The starting design was a 70-residue minibinder that laid two helices, joined by a loop, across a histidine kinase from Leptospira. All structures and binding outcomes described here were computed, and none was measured.

Target sequence: MSVKDILKDKASSVLSIEEDRNVLEATQMMVGAKVGSLIVTFQGKLVGIFTERDLMRVVAKDHANLDKIKLKDVMTTQLTVAGPEEDVDDILNNMITKRFRHMPVLDGDKIIGLISIGDAVKTKLTRTQAEMSILREYMYGPH

Starting binder sequence: QPSAIDLIIKFLEWALEDLEEIRRLLARGERRRRFSPSGSKHGKVFDDVVLDDRELIRLVLRKLRKIESS

This is the structural model for those sequences.
Amino acid sequence: MSVKDILKDKASSVLSIEEDRNVLEATQMMVGAKVGSLIVTFQGKLVGIFTERDLMRVVAKDHANLDKIKLKDVMTTQLTVAGPEEDVDDILNNMITKRFRHMPVLDGDKIIGLISIGDAVKTKLTRTQAEMSILREYMYGPH
Amino acid sequence: QPSAIDLIIKFLEWALEDLEEIRRLLARGERRRRFSPSGSKHGKVFDDVVLDDRELIRLVLRKLRKIESS
Repeated sequence: MSVKDILKDKASSVLSIEEDRNVLEATQMMVGAKVGSLIVTFQGKLVGIFTERDLMRVVAKDHANLDKIKLKDVMTTQLTVAGPEEDVDDILNNMITKRFRHMPVLDGDKIIGLISIGDAVKTKLTRTQAEMSILREYMYGPH
Repeated sequence: QPSAIDLIIKFLEWALEDLEEIRRLLARGERRRRFSPSGSKHGKVFDDVVLDDRELIRLVLRKLRKIESS
């Protein structure tokens, strides 16, 4: 079970925003798409992510000026990045031990997704339930 | 037309429900597998991370709702 399985299961496009856009624009995107984070880009390249935690920090400091605060000034830039073939259990262990809930996915230089801990957990539970159903049918079916 | 505060409240209410769903899923996964239920604290570490963010969201929501109603 790999990161590619998570990306397939969530079946969503890569949501990104340029670093010179503001926090209000990012929040509007996050609400509309029901996502907890966005990839932040500069000239098509990954430069950071903007997360729920980043938004809470901004709001606590200055809730009135979200339209004047640029993403590049408040985004998360210390990133752990995933490859498409990485094991889901390793991804979950990274998120837990390093205490983050969102991880960009790169295939070489190409941004192919952004996964959350919720996405990874849902994939693991859904596929484990399917595997148990297949085993039960094999064990007790008319074979 | 919704204000910026209304938008932030809407997002944070959604984020709170999402974190609660993650917590419920993690509890279900631990119950169904023996990867760490008997001798590990991994489940408690999951809860600690999710609980901290939920508490912060609730605090921020309380402040924003007071501002909106004043």

Residues belong to the binder unless labelled as the target's. On helix 1, Leu7, Phe11 and Trp14 covered the region around target Val31 and Val35, while Ile22, Leu25 and Leu26 met the target helix spanning Ile117 to Leu125. On helix 2, Phe46 rested on target Ile96, Asp53 formed salt bridges with target Arg53 and Arg101, and Leu56 and Ile57 lay against target Met56.

## Variant 1

Leu12→Met + Asp48→Tyr came out behind the starting design in the prediction. Leu12 had only grazed target Met56, and Asp48 target Arg99. Met12 settled against target Leu55 and Met56, and Tyr48 against target Arg99, while Val49 shifted from that arginine to target Arg101. These fuller contacts did not explain the setback, and the starting design remained the current lead.

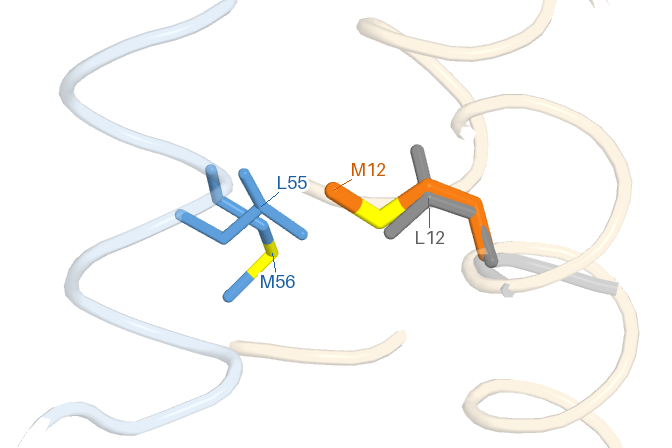
Leu12→Met beside target Leu55 and Met56, with the old side chain gray, the new one orange and target residues blue. In every panel, a dashed line is a polar contact in that particular model; only those that persist from model to model count as bonds in the text.

## Variant 2

With Ile5→His + Asp53→Trp, predicted binding was far weaker. Ile5 had touched target His63, and Asp53 had paired with target Arg53 and Arg101, but the variant could not be placed reliably on the target. Replacing a carboxylate with a bulky neutral ring beside those arginines was a plausible cause, although it was not tested alone.

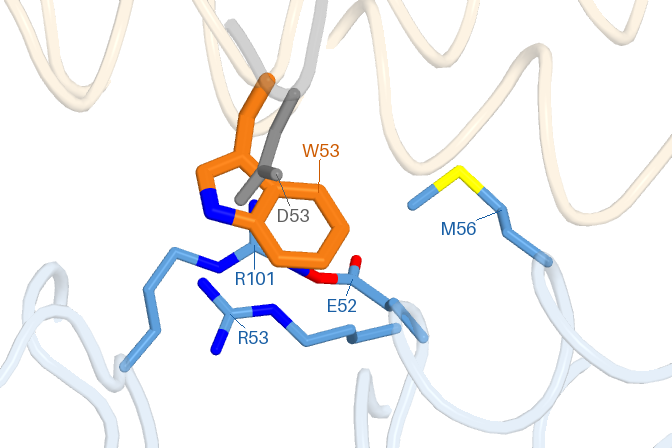
Asp53→Trp with target Glu52, Arg53, Met56 and Arg101.

## Variant 3

Gly39→Met + Val60→Leu came out far ahead in the prediction. Gly39 had made no stable contact, whereas Met39 reached target Leu92 and Ile96. Further along helix 2, Val60 had only brushed target Val59, whereas the longer leucine fitted against target Met56, Val59 and Ala60. Both substitutions probably buried more nonpolar surface, though their contributions could not be separated. This variant became the current lead.

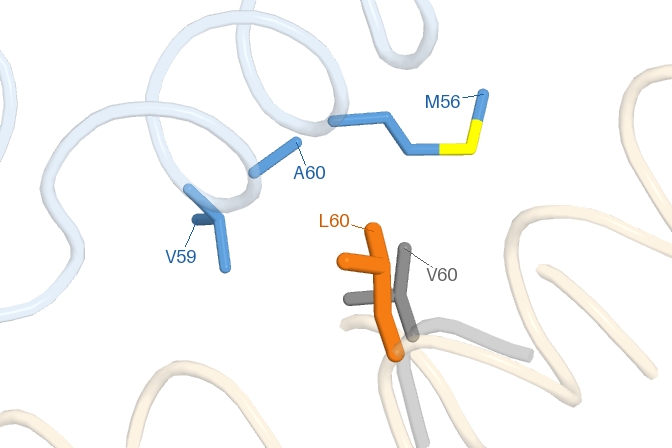
Val60→Leu with target Met56, Val59 and Ala60.

## Variant 4

Phe11→Met + Asp52→Arg fell far behind the current lead in the prediction. Met11 kept the ring's contacts with target Met30, Val31, Glu52 and Leu55 and added target Thr27, while position 52 engaged the target in neither form. Leu7 lost target Thr27, and Leu60 lost target Val59. These modest changes hardly accounted for so large a drop; a flexible chain may have filled the site less well than a ring, or the charge reversal may have been unfavorable.

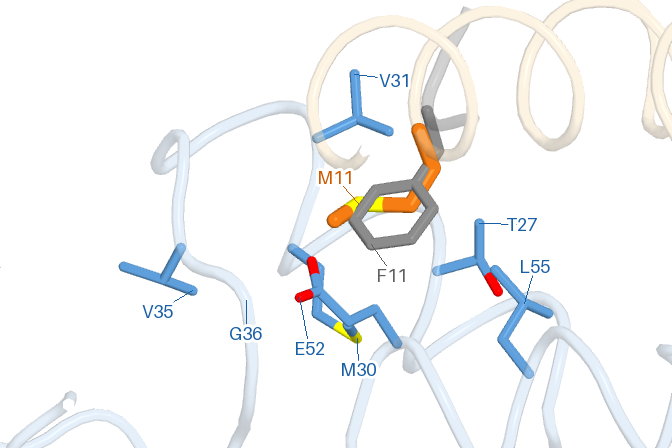
Phe11→Met among target Thr27, Met30, Val31, Glu52 and Leu55.

## Variant 5

Arg28→His + Leu60→Lys gave weaker predicted binding. Position 28 stayed at the fringe of target Leu125. Lys60, however, only skimmed target Met56, Val59 and Ala60, where leucine had sat closely, suggesting that a charged side chain suited this nonpolar patch poorly.

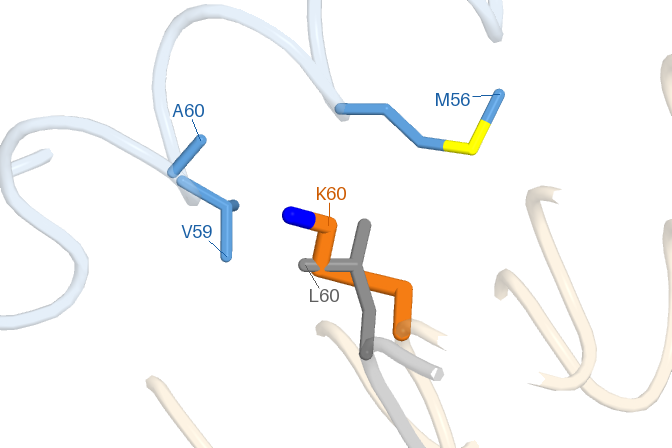
Leu60→Lys with target Met56, Val59 and Ala60.

## Variant 6

Leu7→Tyr + Phe35→Ala left predicted binding about the same and was not retained. Tyr7 kept target Gln28 and Val31 but lost target Thr27. In the loop, Ala35 gave up the phenylalanine's contacts with target Leu92, Val121 and Lys124. Either these were dispensable or gains elsewhere, such as Ala4 meeting target Leu24, offset them.

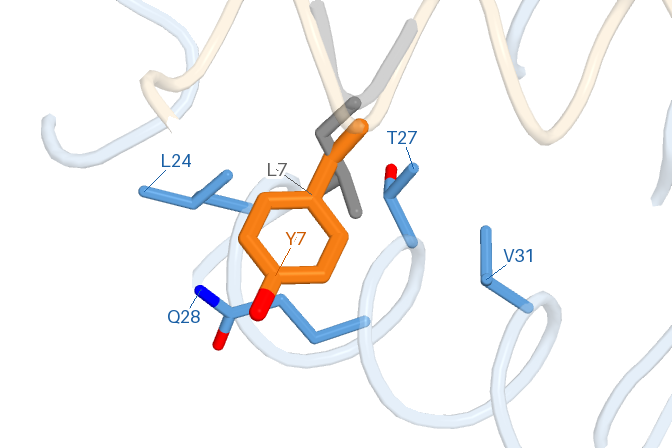
Leu7→Tyr with target Leu24, Thr27, Gln28 and Val31.

## Variant 7

For Asp48→Tyr + Leu64→Pro, predicted binding was far weaker. In the current lead, Asp48 formed a salt bridge with target Arg99 and Leu64 lay on target His63; the variant had no dependable docked position. Proline lacks a backbone amide hydrogen and may have disrupted helix 2, although the tyrosine, also present in variant 1, could have contributed.

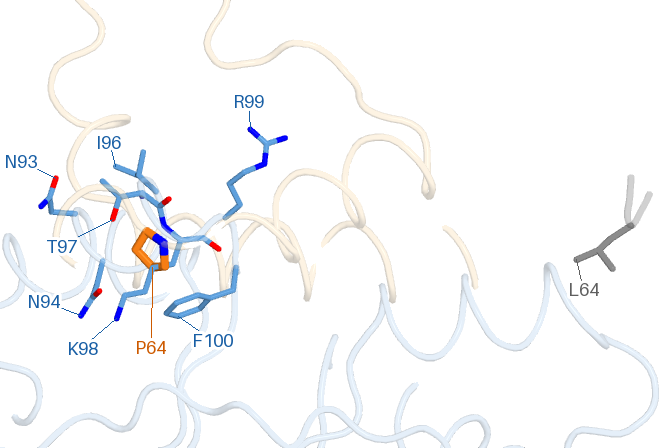
Leu64→Pro, with the variant laid onto the earlier design's pose and target Asn93, Ile96, Thr97 and Arg99 among the residues drawn.

## Variant 8

Val49→Tyr + Leu64→Gly came out behind in the prediction. Val49 had contacted target Arg99 and Arg101, with a backbone hydrogen bond to the latter. Tyr49 still touched both, added target Ile96 and hydrogen-bonded to the backbone of target Phe100, but Phe46 lost its hold on target Ile96. Gly64 no longer reached target His63. Either crowding by the tyrosine or glycine's lost contact and poor helix propensity could have been responsible.

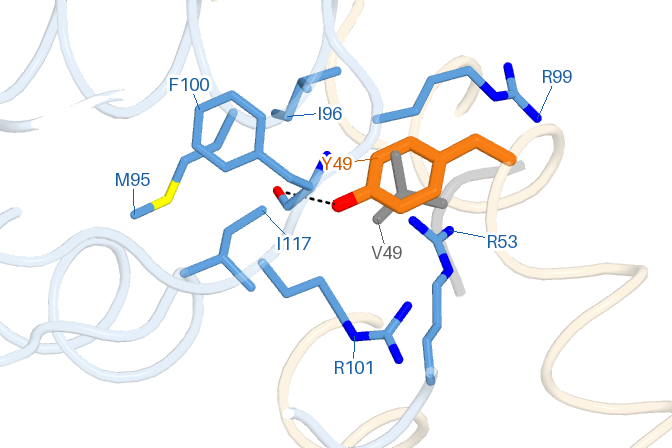
Val49→Tyr with target Ile96, Arg99, Phe100 and Arg101.

## Variant 9

Ile8→Val + Gly29→Leu strengthened predicted binding. The smaller Val8 kept target Val59 but lost target Leu66. Where Gly29 had scarcely met target Leu125, leucine lay against target Val121, Lys124 and Leu125, and Arg28 and Arg32 also closed onto target Leu125. The added packing seemed the likelier source of the gain, though it was not isolated. Both substitutions entered the current lead.

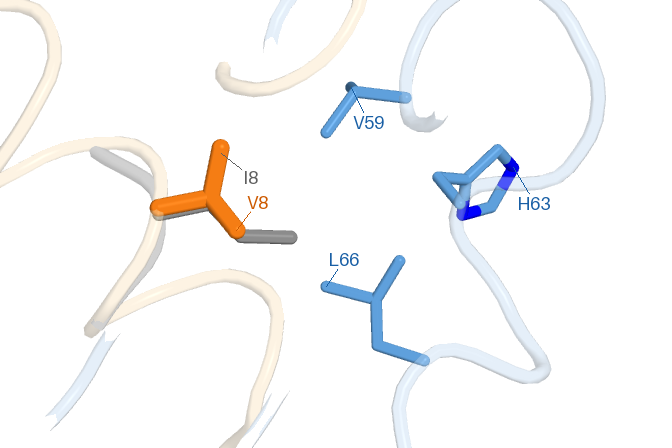
Ile8→Val with target Val59, His63 and Leu66.

## Variant 10

Leu25→Ile + Leu26→Arg finished roughly level in the prediction, so the current lead stood. Ile25 preserved the contacts with target Val121, Lys122 and Leu125, whereas Arg26 lost those with target Ile117 and Val121. New contacts elsewhere, including Ile22 with target Gly118, may have compensated.

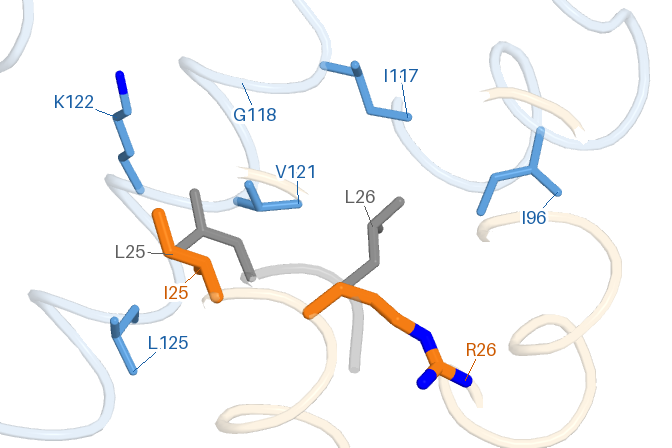
Leu25→Ile + Leu26→Arg with target Ile117, Val121, Lys122 and Leu125.

## Variant 11

With Ile22→Arg + Asp53→Glu, predicted binding was weaker. Glu53 reproduced the aspartate's salt bridges to target Arg53 and Arg101. Arg22 gained a salt bridge to target Glu52 and touched target Gly118, but left target Ile117 and brought its positive charge near target Arg101, which Leu19 no longer contacted. Repulsion and lost nonpolar packing may have outweighed the new ion pair.

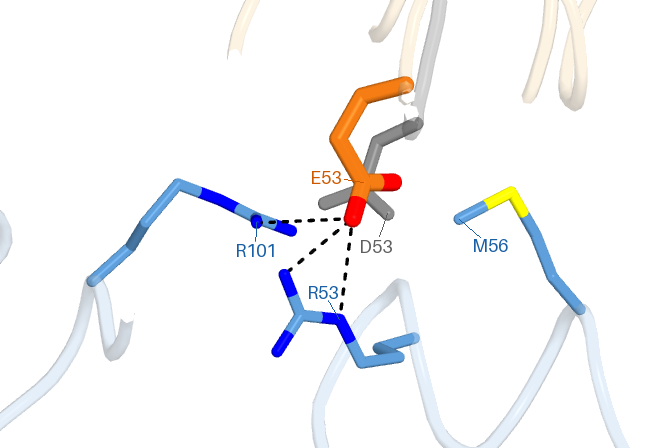
Asp53→Glu with target Arg53, Met56 and Arg101.

## Variant 12

Trp14→Arg + Arg32→Gln made little difference to predicted binding and was set aside. Trp14 had covered target Lys34, Val35 and Gly36. Arg14 touched only target Lys34 but hydrogen-bonded to its backbone, perhaps making up for the ring. Gln32 sat more loosely by target Leu125 than the arginine had.

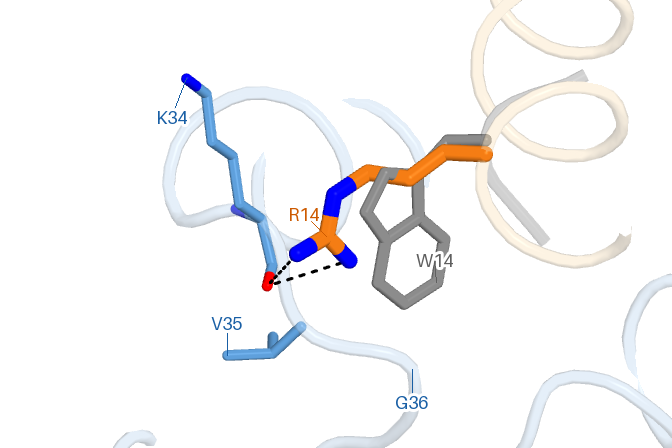
Trp14→Arg with target Lys34, Val35 and Gly36.

## Variant 13

Phe11→His + Trp14→Gly came out far behind in the prediction. The more polar His11 stayed against target Met30, Val31 and Leu55 but lost target Glu52, and Gly14 abandoned the target loop from Lys34 to Gly36. A polar ring in a largely nonpolar site, an uncovered loop and a glycine within helix 1 could each have carried a cost.

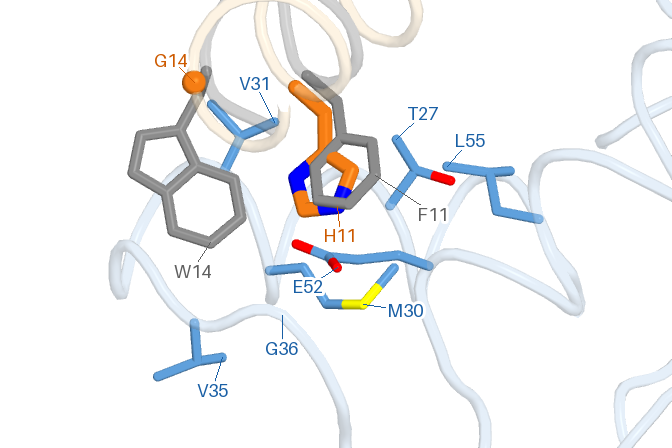
Phe11→His + Trp14→Gly with target Met30, Val31, Val35, Gly36, Glu52 and Leu55.

## Variant 14

After Val45→Phe + Asp48→Trp, predicted binding was essentially unchanged, and the current lead was kept. Phe45 lost the valine's marginal contact with target Ile96. Trp48 lay on target Ile96 and Arg99, whereas Asp48 by now only grazed that arginine. Extra aromatic bulk here apparently offered no net benefit.

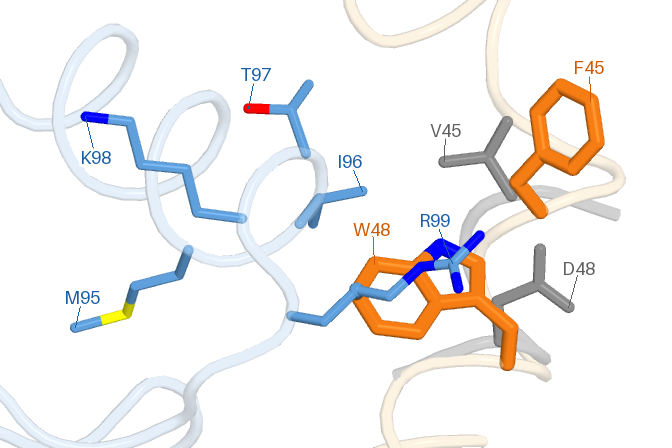
Val45→Phe + Asp48→Trp with the target segment from Met95 to Arg99.

## Variant 15

Lys10→Glu + Arg32→Met roughly tied with the current lead in the prediction and was not adopted. Position 10 touched target Val31 with either charge, and position 32 moved from target Leu125 to target Thr128 and Gln129. Neither positive charge appeared essential.

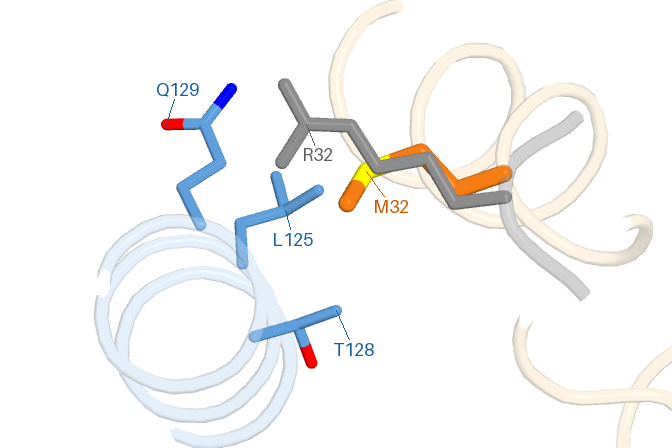
Arg32→Met with target Leu125, Thr128 and Gln129.

## Variant 16

Ile5→Leu + Leu7→Ala came out neither ahead nor behind in the prediction, leaving the current lead in place. Leu5 lost a faint contact with target His63, and Ala7 only brushed target Thr27, Gln28 and Val31, which leucine had covered. Meanwhile Gln1 hydrogen-bonded to target Asp67 and Ala4 met target Leu24, possibly balancing the loss.

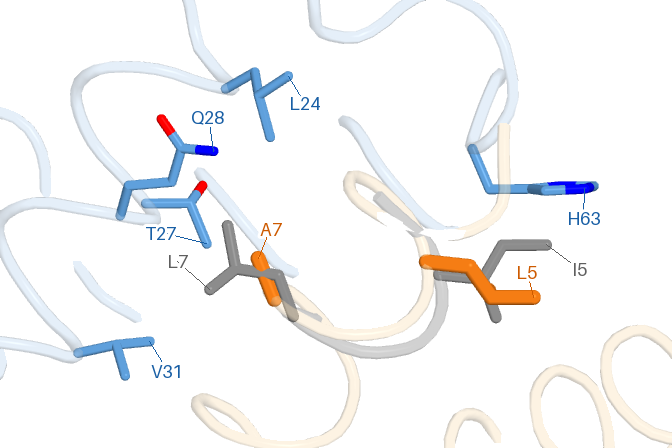
Ile5→Leu + Leu7→Ala with target Leu24, Thr27, Gln28, Val31 and His63.

## Variant 17

With Leu7→Thr + Arg34→Ala, predicted binding held about steady, and neither substitution was kept. Thr7 retained target Thr27 and Gln28 and exchanged target Val31 for target Leu24. Ala34 lost target Thr128 but preserved the backbone hydrogen bond to target Lys124, an interaction that needs no long side chain.

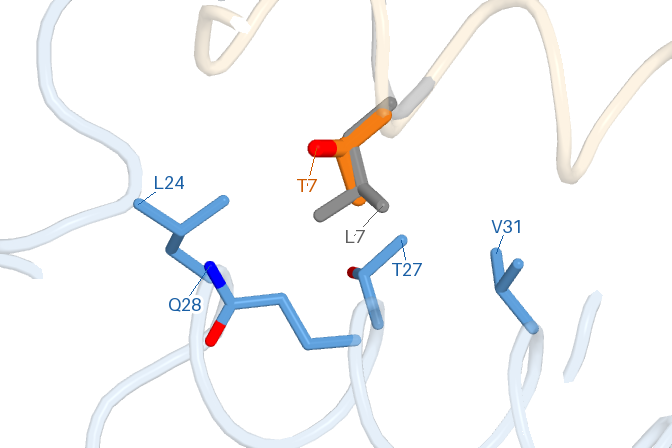
Leu7→Thr with target Leu24, Thr27, Gln28 and Val31.

## Variant 18

Gln1→His + Pro2→Leu had no appreciable effect on predicted binding, and the current lead stood. Consistent with this, neither amino-terminal position made a lasting target contact before or after substitution.

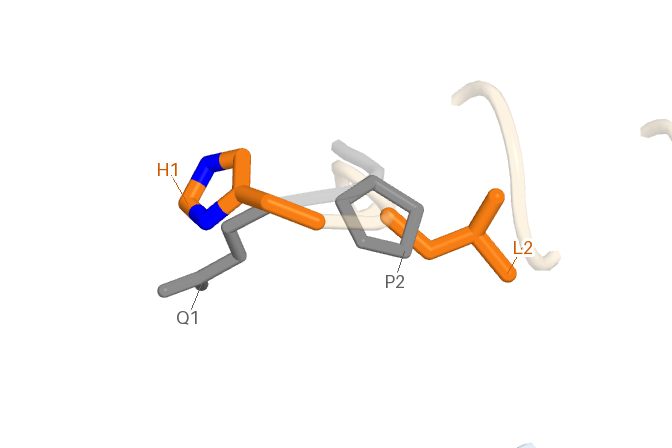
Gln1→His + Pro2→Leu, with no target residue near enough to be drawn.

## Variant 19

Val45→Ala + Val49→Glu came out ahead in the prediction. Val49 had touched target Ile96 and made a backbone hydrogen bond to target Arg101; Glu49 instead formed salt bridges with target Arg53 and Arg99. Position 45 stayed peripheral, grazing target Arg99 in place of target Ile96. Ser36 also gained a hydrogen bond to target Asn93, and Met39 a contact with target Leu92. Better charge pairing was a likely explanation, though the alanine may have helped. Both substitutions were carried forward.

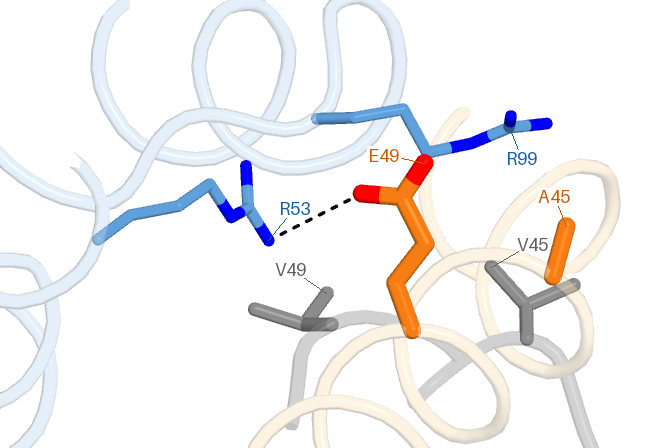
Val45→Ala + Val49→Glu with target Arg53 and Arg99, the old binder laid onto the new pose.

## Final design

Variant 19 was the best design overall, with a confidently modelled interface and far stronger predicted binding than the start. It carried Ile8→Val + Gly29→Leu + Gly39→Met + Val45→Ala + Val49→Glu + Val60→Leu.

Final binder sequence: QPSAIDLVIKFLEWALEDLEEIRRLLARLERRRRFSPSMSKHGKAFDDEVLDDRELIRLLLRKLRKIESS

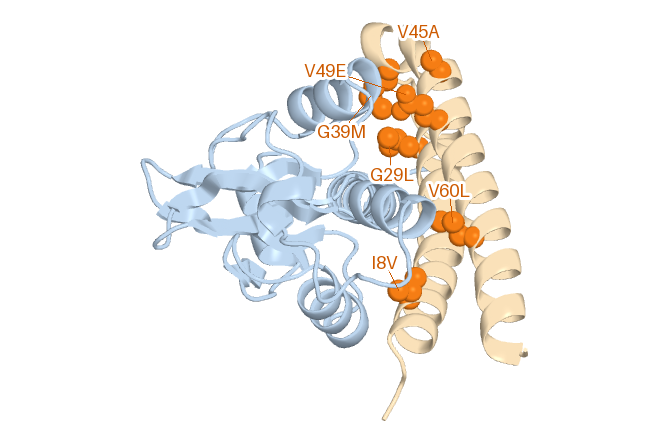
The whole final complex, with the target pale blue, the binder pale orange and side chains that differ from the start as orange spheres.

## What the predictions favored

Because substitutions came in pairs, preferences at single positions remain inferences. The predictions favored sizeable nonpolar side chains where smaller residues had fallen short of the target: Leu29 by target Val121 and Leu125, Met39 by target Leu92 and Ile96, and Leu60 by target Met56, Val59 and Ala60. They also favored acidic residues at positions 49 and 53, facing target Arg53, Arg99 and Arg101. On helix 1, they supported keeping Phe11 against target Met30, Val31 and Leu55, a nonpolar residue at 22 by target Ile117, and a side chain at 14 long enough to reach target Lys34. Positions 1, 2, 7, 10 and 32 tolerated change.

Weaker predicted binding accompanied replacement of Phe11, positive charge at 22 or 60, tryptophan at 53, and glycine or proline introduced into the helices, making these the changes to avoid. Aromatic residues at 48 or 49 added contacts without any predicted gain, suggesting that this basic part of the target was better served by complementary charge than by bulk.